# Side chain by side chain: a minibinder for a SnoaL-like protein

A phenylalanine on one helix of a bacterial SnoaL-like domain-containing protein is the landmark of the site examined here. The same helical stretch carries an arginine and a lysine, and leads into a loop with two alanines and a proline.

The target sequence: MNTSDNKALVQHIHAELDKGNGQAFIDSLADDASWTLEGTTPWSRTYAGKEAIRDELIKPLFAQFAAPYASKTERIIAEDDRVVVLFSGDVPTKAGKRYNNRYCYVYRLEGGKVKELTEYFDTALVQQALEAPPAAAHAG

The starting binder, 79 residues long: GYNMKIESADDVREFLRQQMKNQRYLYEDAKTAEELHDIFEKYFYEQALALVEDEEIAETFDDLFDEVAEEFIKEELNK

That phenylalanine is target F62, its charged neighbours are R54 and K59, and the loop includes A66, A67 and P68. Target residues K19 to D27 supply another part of the site. Each variant below made one replacement in the best design so far and was compared with it. All structures and binding outcomes were computed, and none was measured.

1. The thing to know about Y43V is that it was predicted to weaken the interaction greatly. Binder Y43, in the second helix, lay against target F62 and A63 and hydrogen bonded to the backbone of target K59. With valine there, the binder could not be placed reliably on the target. A short, branched side chain probably could not fill the space the ring had occupied.

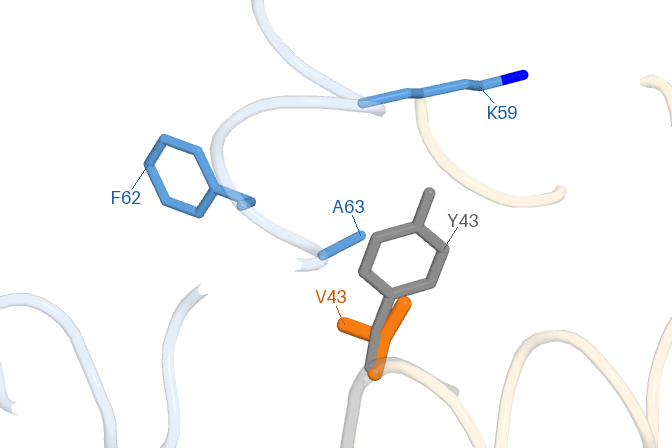
Y43V with target K59, F62 and A63, showing the old side chain in gray, the new one in orange and target residues in blue. The close-ups each come from a single predicted structure, whose polar contacts are dashed; the description keeps to bonds found in a majority of the models.

2. After L51H, the binder showed about the same predicted affinity as the best design so far, still the starting sequence. Leucine at this second-helix position only grazed target P68, and histidine did likewise. So marginal a contact apparently made little distinction between a greasy side chain and a more polar one. Leucine stayed.

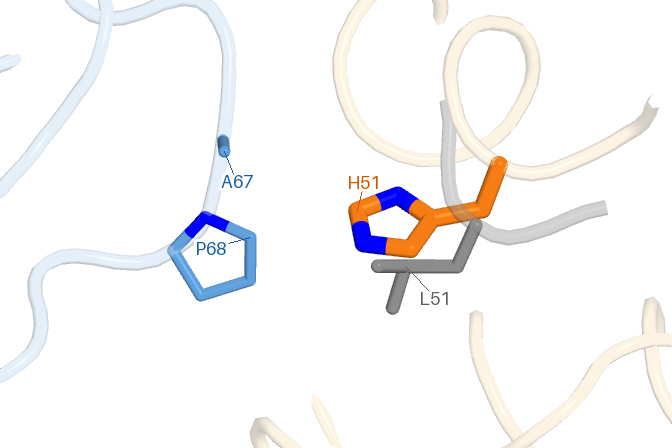
L51H with target A67 and P68.

3. E28P left the binder's modelled hold on the target far looser. E28, in the loop after the binder's first helix, had formed a salt bridge with target R54, and the variant gave no trustworthy bound arrangement. Proline removes the negative charge and also restricts the backbone, so either change, or both, could have been responsible.

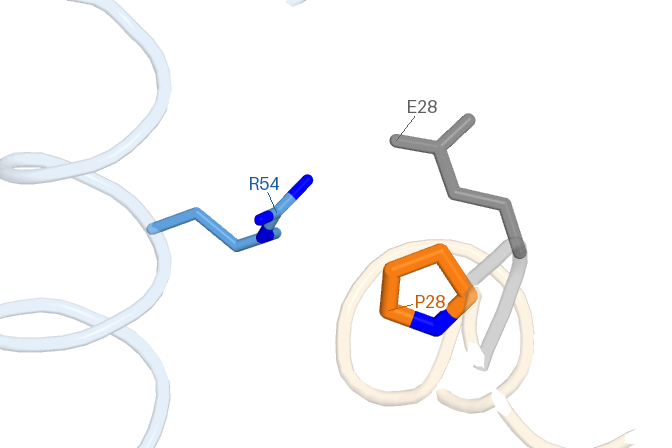
E28P with target R54.

4. The computed effect of A50L was that binding got neither appreciably stronger nor weaker. Alanine in the binder's second helix just reached target A66, and the larger leucine made no more of that contact. Elsewhere, binder Y2 settled against target A67, without an evident net benefit. The replacement was not kept.

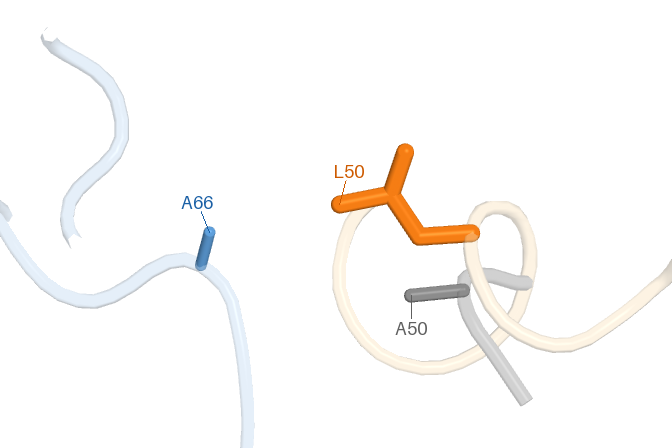
A50L with target A66.

5. When E46N went into the binder, predicted affinity held about level. The second-helix glutamate had skimmed target A66 and K94, while asparagine skimmed only A66. An acid near a lysine can look important, but this pair had formed no salt bridge, which may be why the charge was dispensable. The design retained E46.

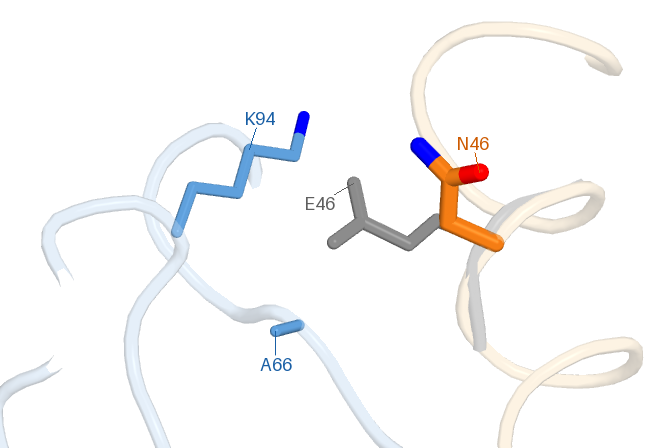
E46N with target A66 and K94.

6. D29L was predicted to leave the interaction essentially alone. Aspartate in the binder's loop had made a salt bridge with target R54, and leucine rested against that arginine instead. Arginine has a hydrocarbon stem as well as a charged tip, so nonpolar contact may have compensated, or neighbouring binder E28 may have supplied enough charge pairing. D29 stayed.

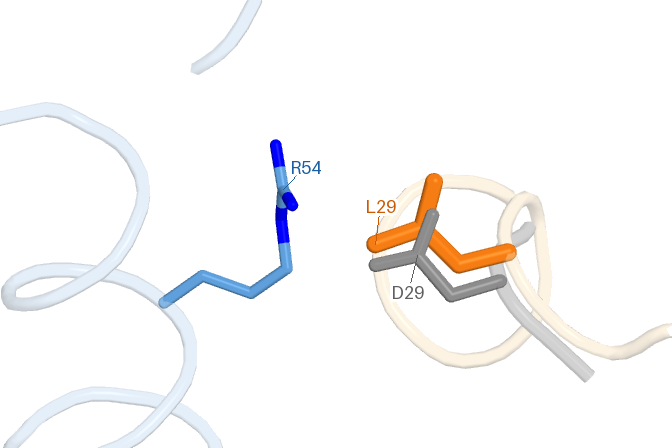
D29L with target R54.

7. After Y43Q, the binder showed a loss in predicted affinity. The tyrosine's contacts with target K59, F62 and A63 gave way to a complex too uncertain to interpret. Glutamine is longer than valine and can donate a hydrogen bond, yet it also fell short, suggesting that the broad aromatic surface was what mattered.

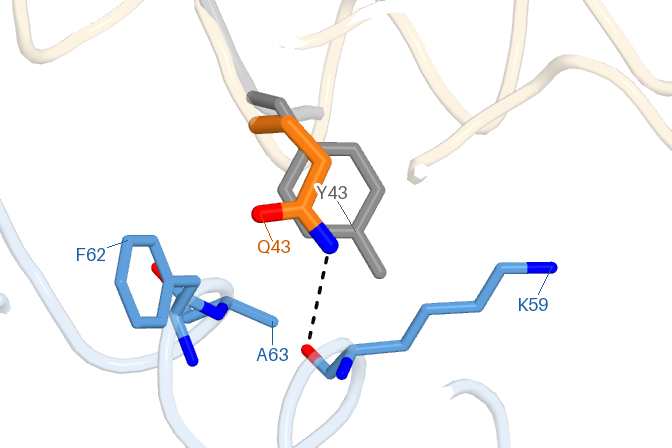
Y43Q with target K59, F62 and A63.

8. E46D left the computed hold on the target much as it was, and was not carried forward. Aspartate kept the negative charge on a shorter side chain and made the same glancing contacts with target A66 and K94. Together with E46N, this suggested that neither reach nor charge was critical at this binder position.

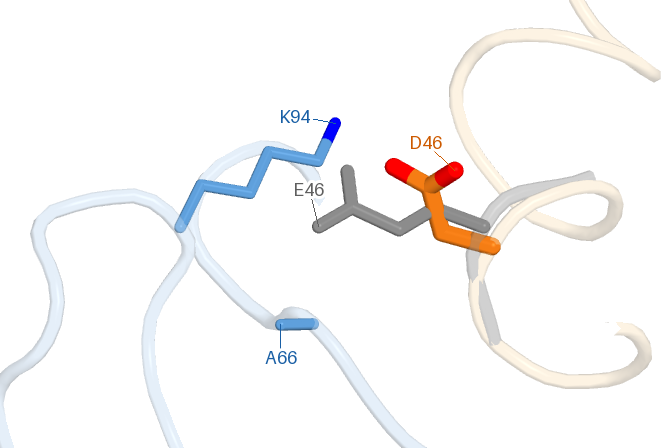
E46D with target A66 and K94.

9. The predicted effect of Y25F was that binding got stronger. Tyrosine in the binder's loop had nestled among target G22, Q23, I26 and I58, with a backbone hydrogen bond to that Q23. Phenylalanine preserved all of this and also reached target F62, as did neighbouring binder L26. Removing the hydroxyl plausibly let the ring sit more comfortably on a largely nonpolar patch. This became the best design so far.

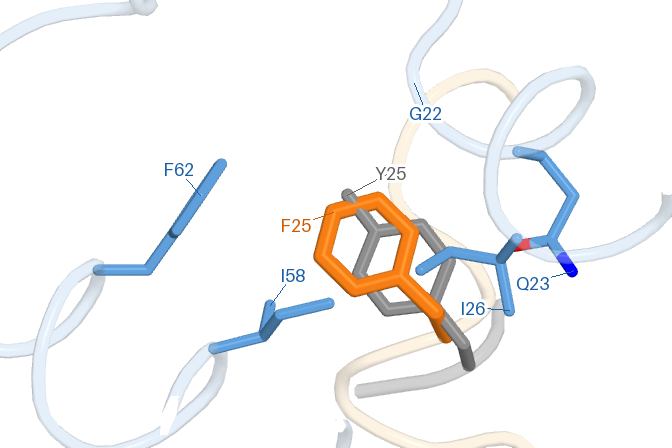
Y25F with target G22, Q23, I26, I58 and F62.

10. When A50S was added to the F25 design, predicted affinity held. Binder A50 had no consistent contact with the target in this background, and serine made only faint ones with target A66, A67 and P68. Its hydroxyl gained no hydrogen bond across the interface, which may explain why proximity brought no benefit. Alanine remained.

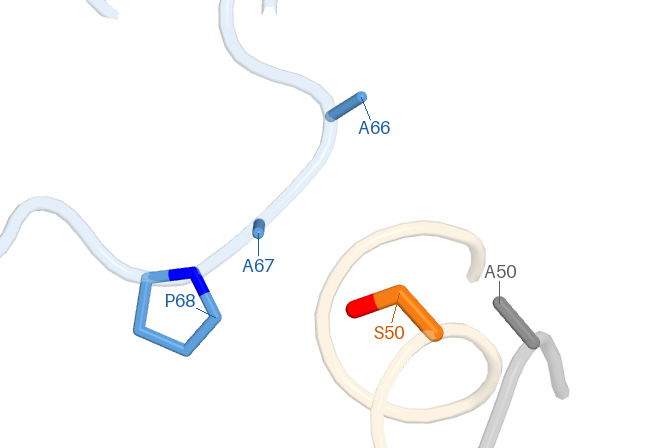
A50S with target A66, A67 and P68.

11. The thing to know about E28I is that it weakened the modelled interaction. The glutamate's salt bridge with target R54 was reduced to a slight touch from isoleucine, and a bridge that binder D29 made to target K59 in this background disappeared too. With both proline and isoleucine faring worse, the missing negative charge was the simplest shared explanation.

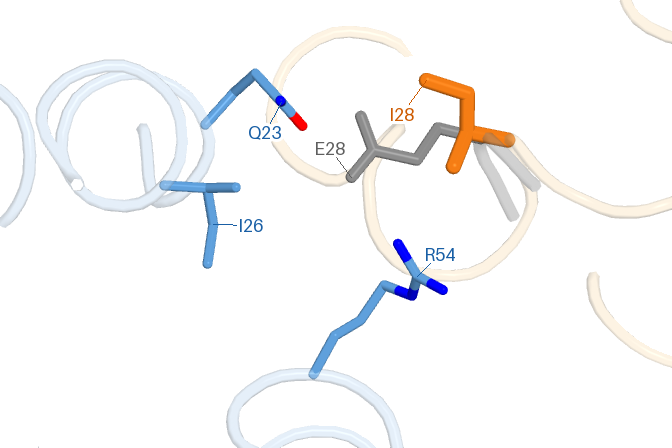
E28I with target Q23, I26 and R54.

12. After R24L, the binder showed a large loss in predicted affinity. Locally, little looked amiss: this loop position kept its backbone hydrogen bond to target Q23, and leucine added contact with the same residue. Binder A50 also met target A67. However, binder L26 came away from target K59 and F62, and binder D29 lost its salt bridge to K59. Arginine may have helped hold the loop in a shape that served its neighbours.

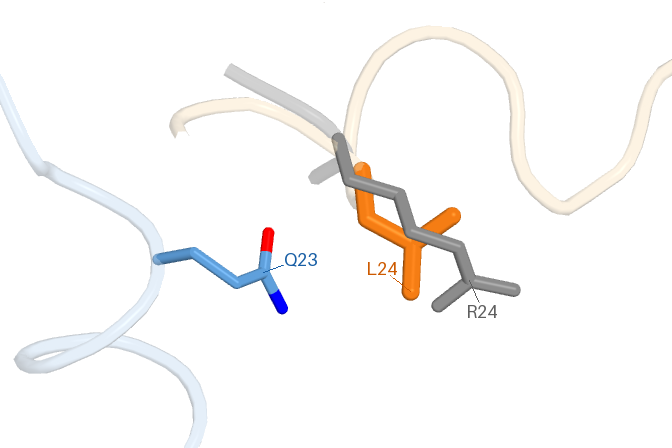
R24L with target Q23.

13. Y2W left the predicted grip on the target about where it was. Tyrosine near the binder's N terminus had leaned on target P68, whereas tryptophan found no lasting contact. Losing that contact at no clear cost suggested it contributed little, but the bigger ring offered no advantage either, and Y2 stayed.

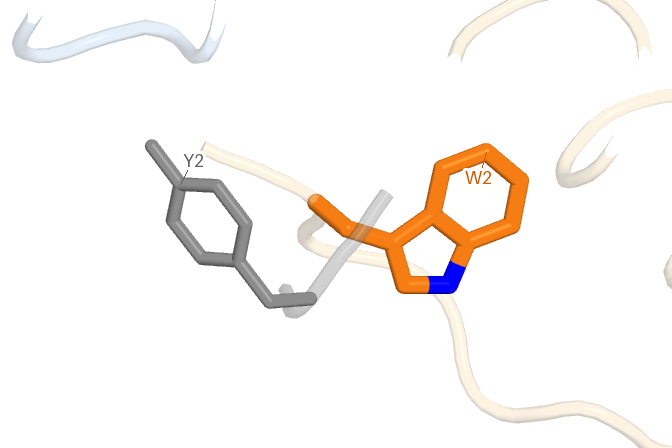
Y2W, with the old binder laid onto the new pose and no target residue close enough to draw.

14. The expected effect of Q47Y was that binding got neither stronger nor weaker. Glutamine in the binder's second helix lay along target A66, A67 and P68 and hydrogen bonded to the A67 backbone. Tyrosine covered the same residues without that bond, while binder F15 lost touch with target P68. The ring's surface may have offset those losses, or they may have mattered little. The replacement was set aside.

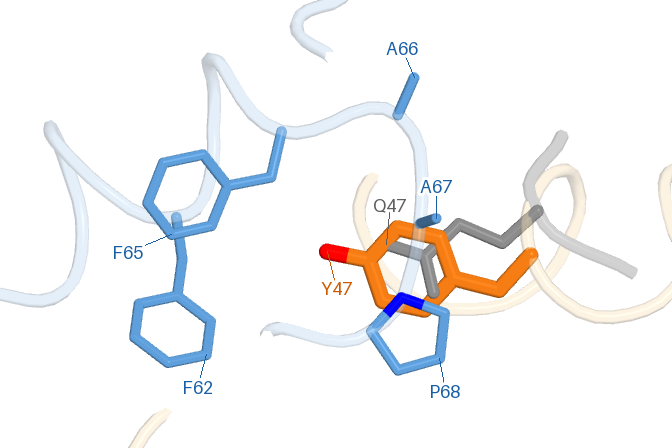
Q47Y with target F62, F65, A66, A67 and P68.

15. When F72L went into the binder, predicted affinity rose. Neither side chain at this third-helix position made sustained contact with the target, so direct contacts did not explain the gain. Elsewhere, binder F25 reached target R54 and binder K42 met target A63, while binder F15 left target P68 and binder D29 lost its bridge to target K59. A change in the binder's internal packing may have adjusted its fit. L72 was carried forward alongside F25.

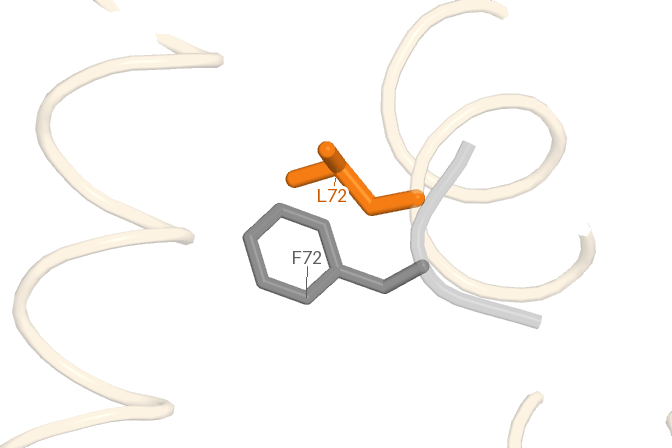
F72L, with the old binder laid onto the new pose and no target residue near enough to show.

16. Y43T was predicted to weaken the interaction severely. Binder Y43 had rested on target K59, F62 and A63, but threonine made no dependable contact. Binder Q23 also lost its hydrogen bond to the backbone of target G20, and binder K42 parted from target A63. The tyrosine's own hydrogen bond was already absent in this background, further supporting the idea that the ring's bulk was its main contribution.

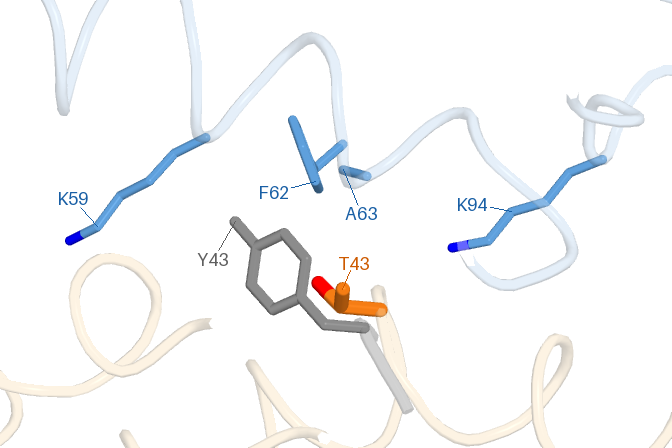
Y43T with target K59, F62, A63 and K94.

17. After Q47P, the binder showed a gain in predicted affinity over the best design so far. By then, the glutamine contacted target A67 and P68 without its earlier hydrogen bond. Proline covered these and target A66, and binder E46 also closed against A66, although binder N22 lost a hydrogen bond to the backbone of target G20. Proline often disrupts helices, but here its compact ring, or a local bend, may have fitted the target's nonpolar loop in a way tyrosine had not. P47 was kept.

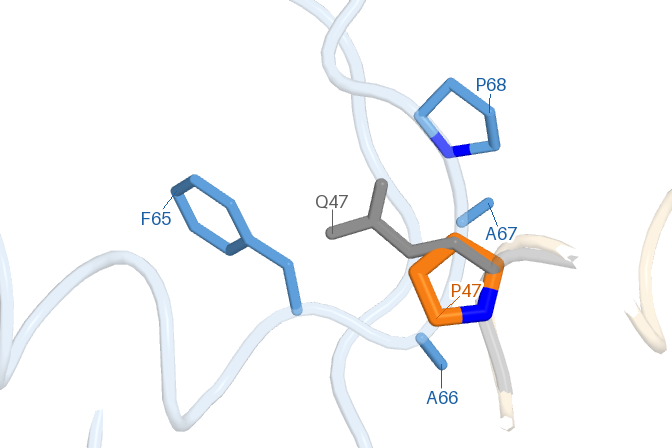
Q47P with target F65, A66, A67 and P68.

18. Q23D left the binder's modelled hold looser. The binder's own Q23, a loop residue, had hydrogen bonded to the backbone of target G20, whereas aspartate only brushed target G20, G22, Q23 and F62. Binder N22 regained its bond to target G20, but binder F25 lost contact with target G22. Aspartate is shorter and its charged side chain cannot donate a hydrogen bond, which probably made it a poor substitute. Glutamine stayed.

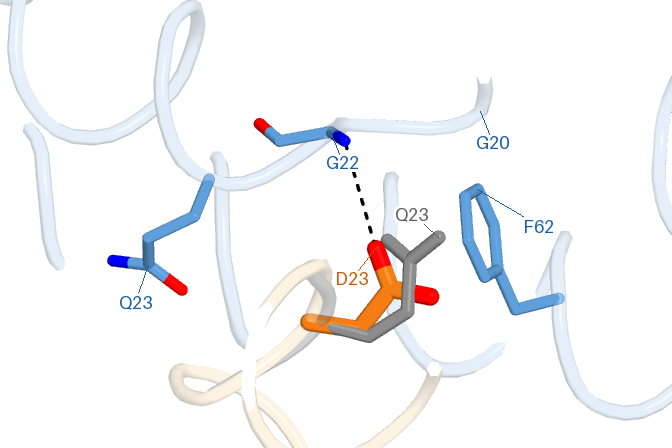
Binder Q23D with target G20, G22, Q23 and F62.

The best design overall was variant 17, carrying Y25F+Q47P+F72L. It was predicted to bind far better than the start, and its interface was modelled with confidence.

Its sequence: GYNMKIESADDVREFLRQQMKNQRFLYEDAKTAEELHDIFEKYFYEPALALVEDEEIAETFDDLFDEVAEELIKEELNK

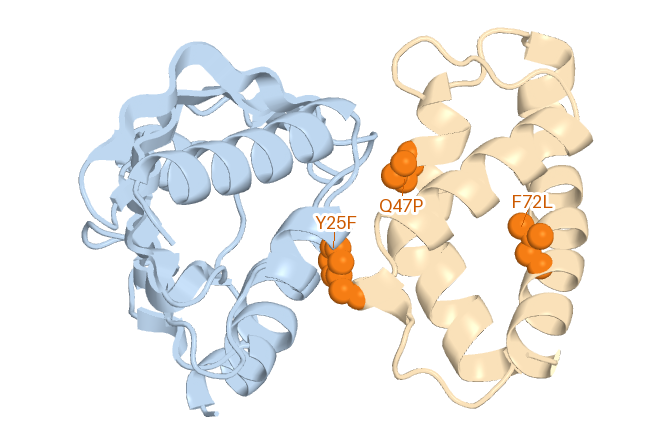
The whole final complex, with the target in pale blue, the binder in pale orange and side chains that differ from the start as orange spheres.

For this target, the predictions favored a binder that brought both a loop and a helix against the surface around target F62. In the binder's loop, position 25 did better with phenylalanine than tyrosine, its ring lying among target G22, Q23, I26, R54, I58 and F62. Polar residues surrounded it: binder N22 paired backbone to backbone with target G22 and Q23, binder Q23 bonded to target G20, binder R24 formed a salt bridge with target D27, and binder E28 formed one with target R54.

In the binder's second helix, the predictions favored a large aromatic residue at 43, with tyrosine lying across target K59, F62 and A63, and a compact proline at 47 against target A66, A67 and P68. Away from the interface, leucine was preferred to phenylalanine at binder position 72. Binder positions 2, 29, 46, 50 and 51 tolerated the replacements tried without benefiting. The changes to avoid, on this computed evidence, were shrinking binder Y43, removing the acid at 28, trading the arginine at 24 for leucine, and putting aspartate in place of the glutamine at 23.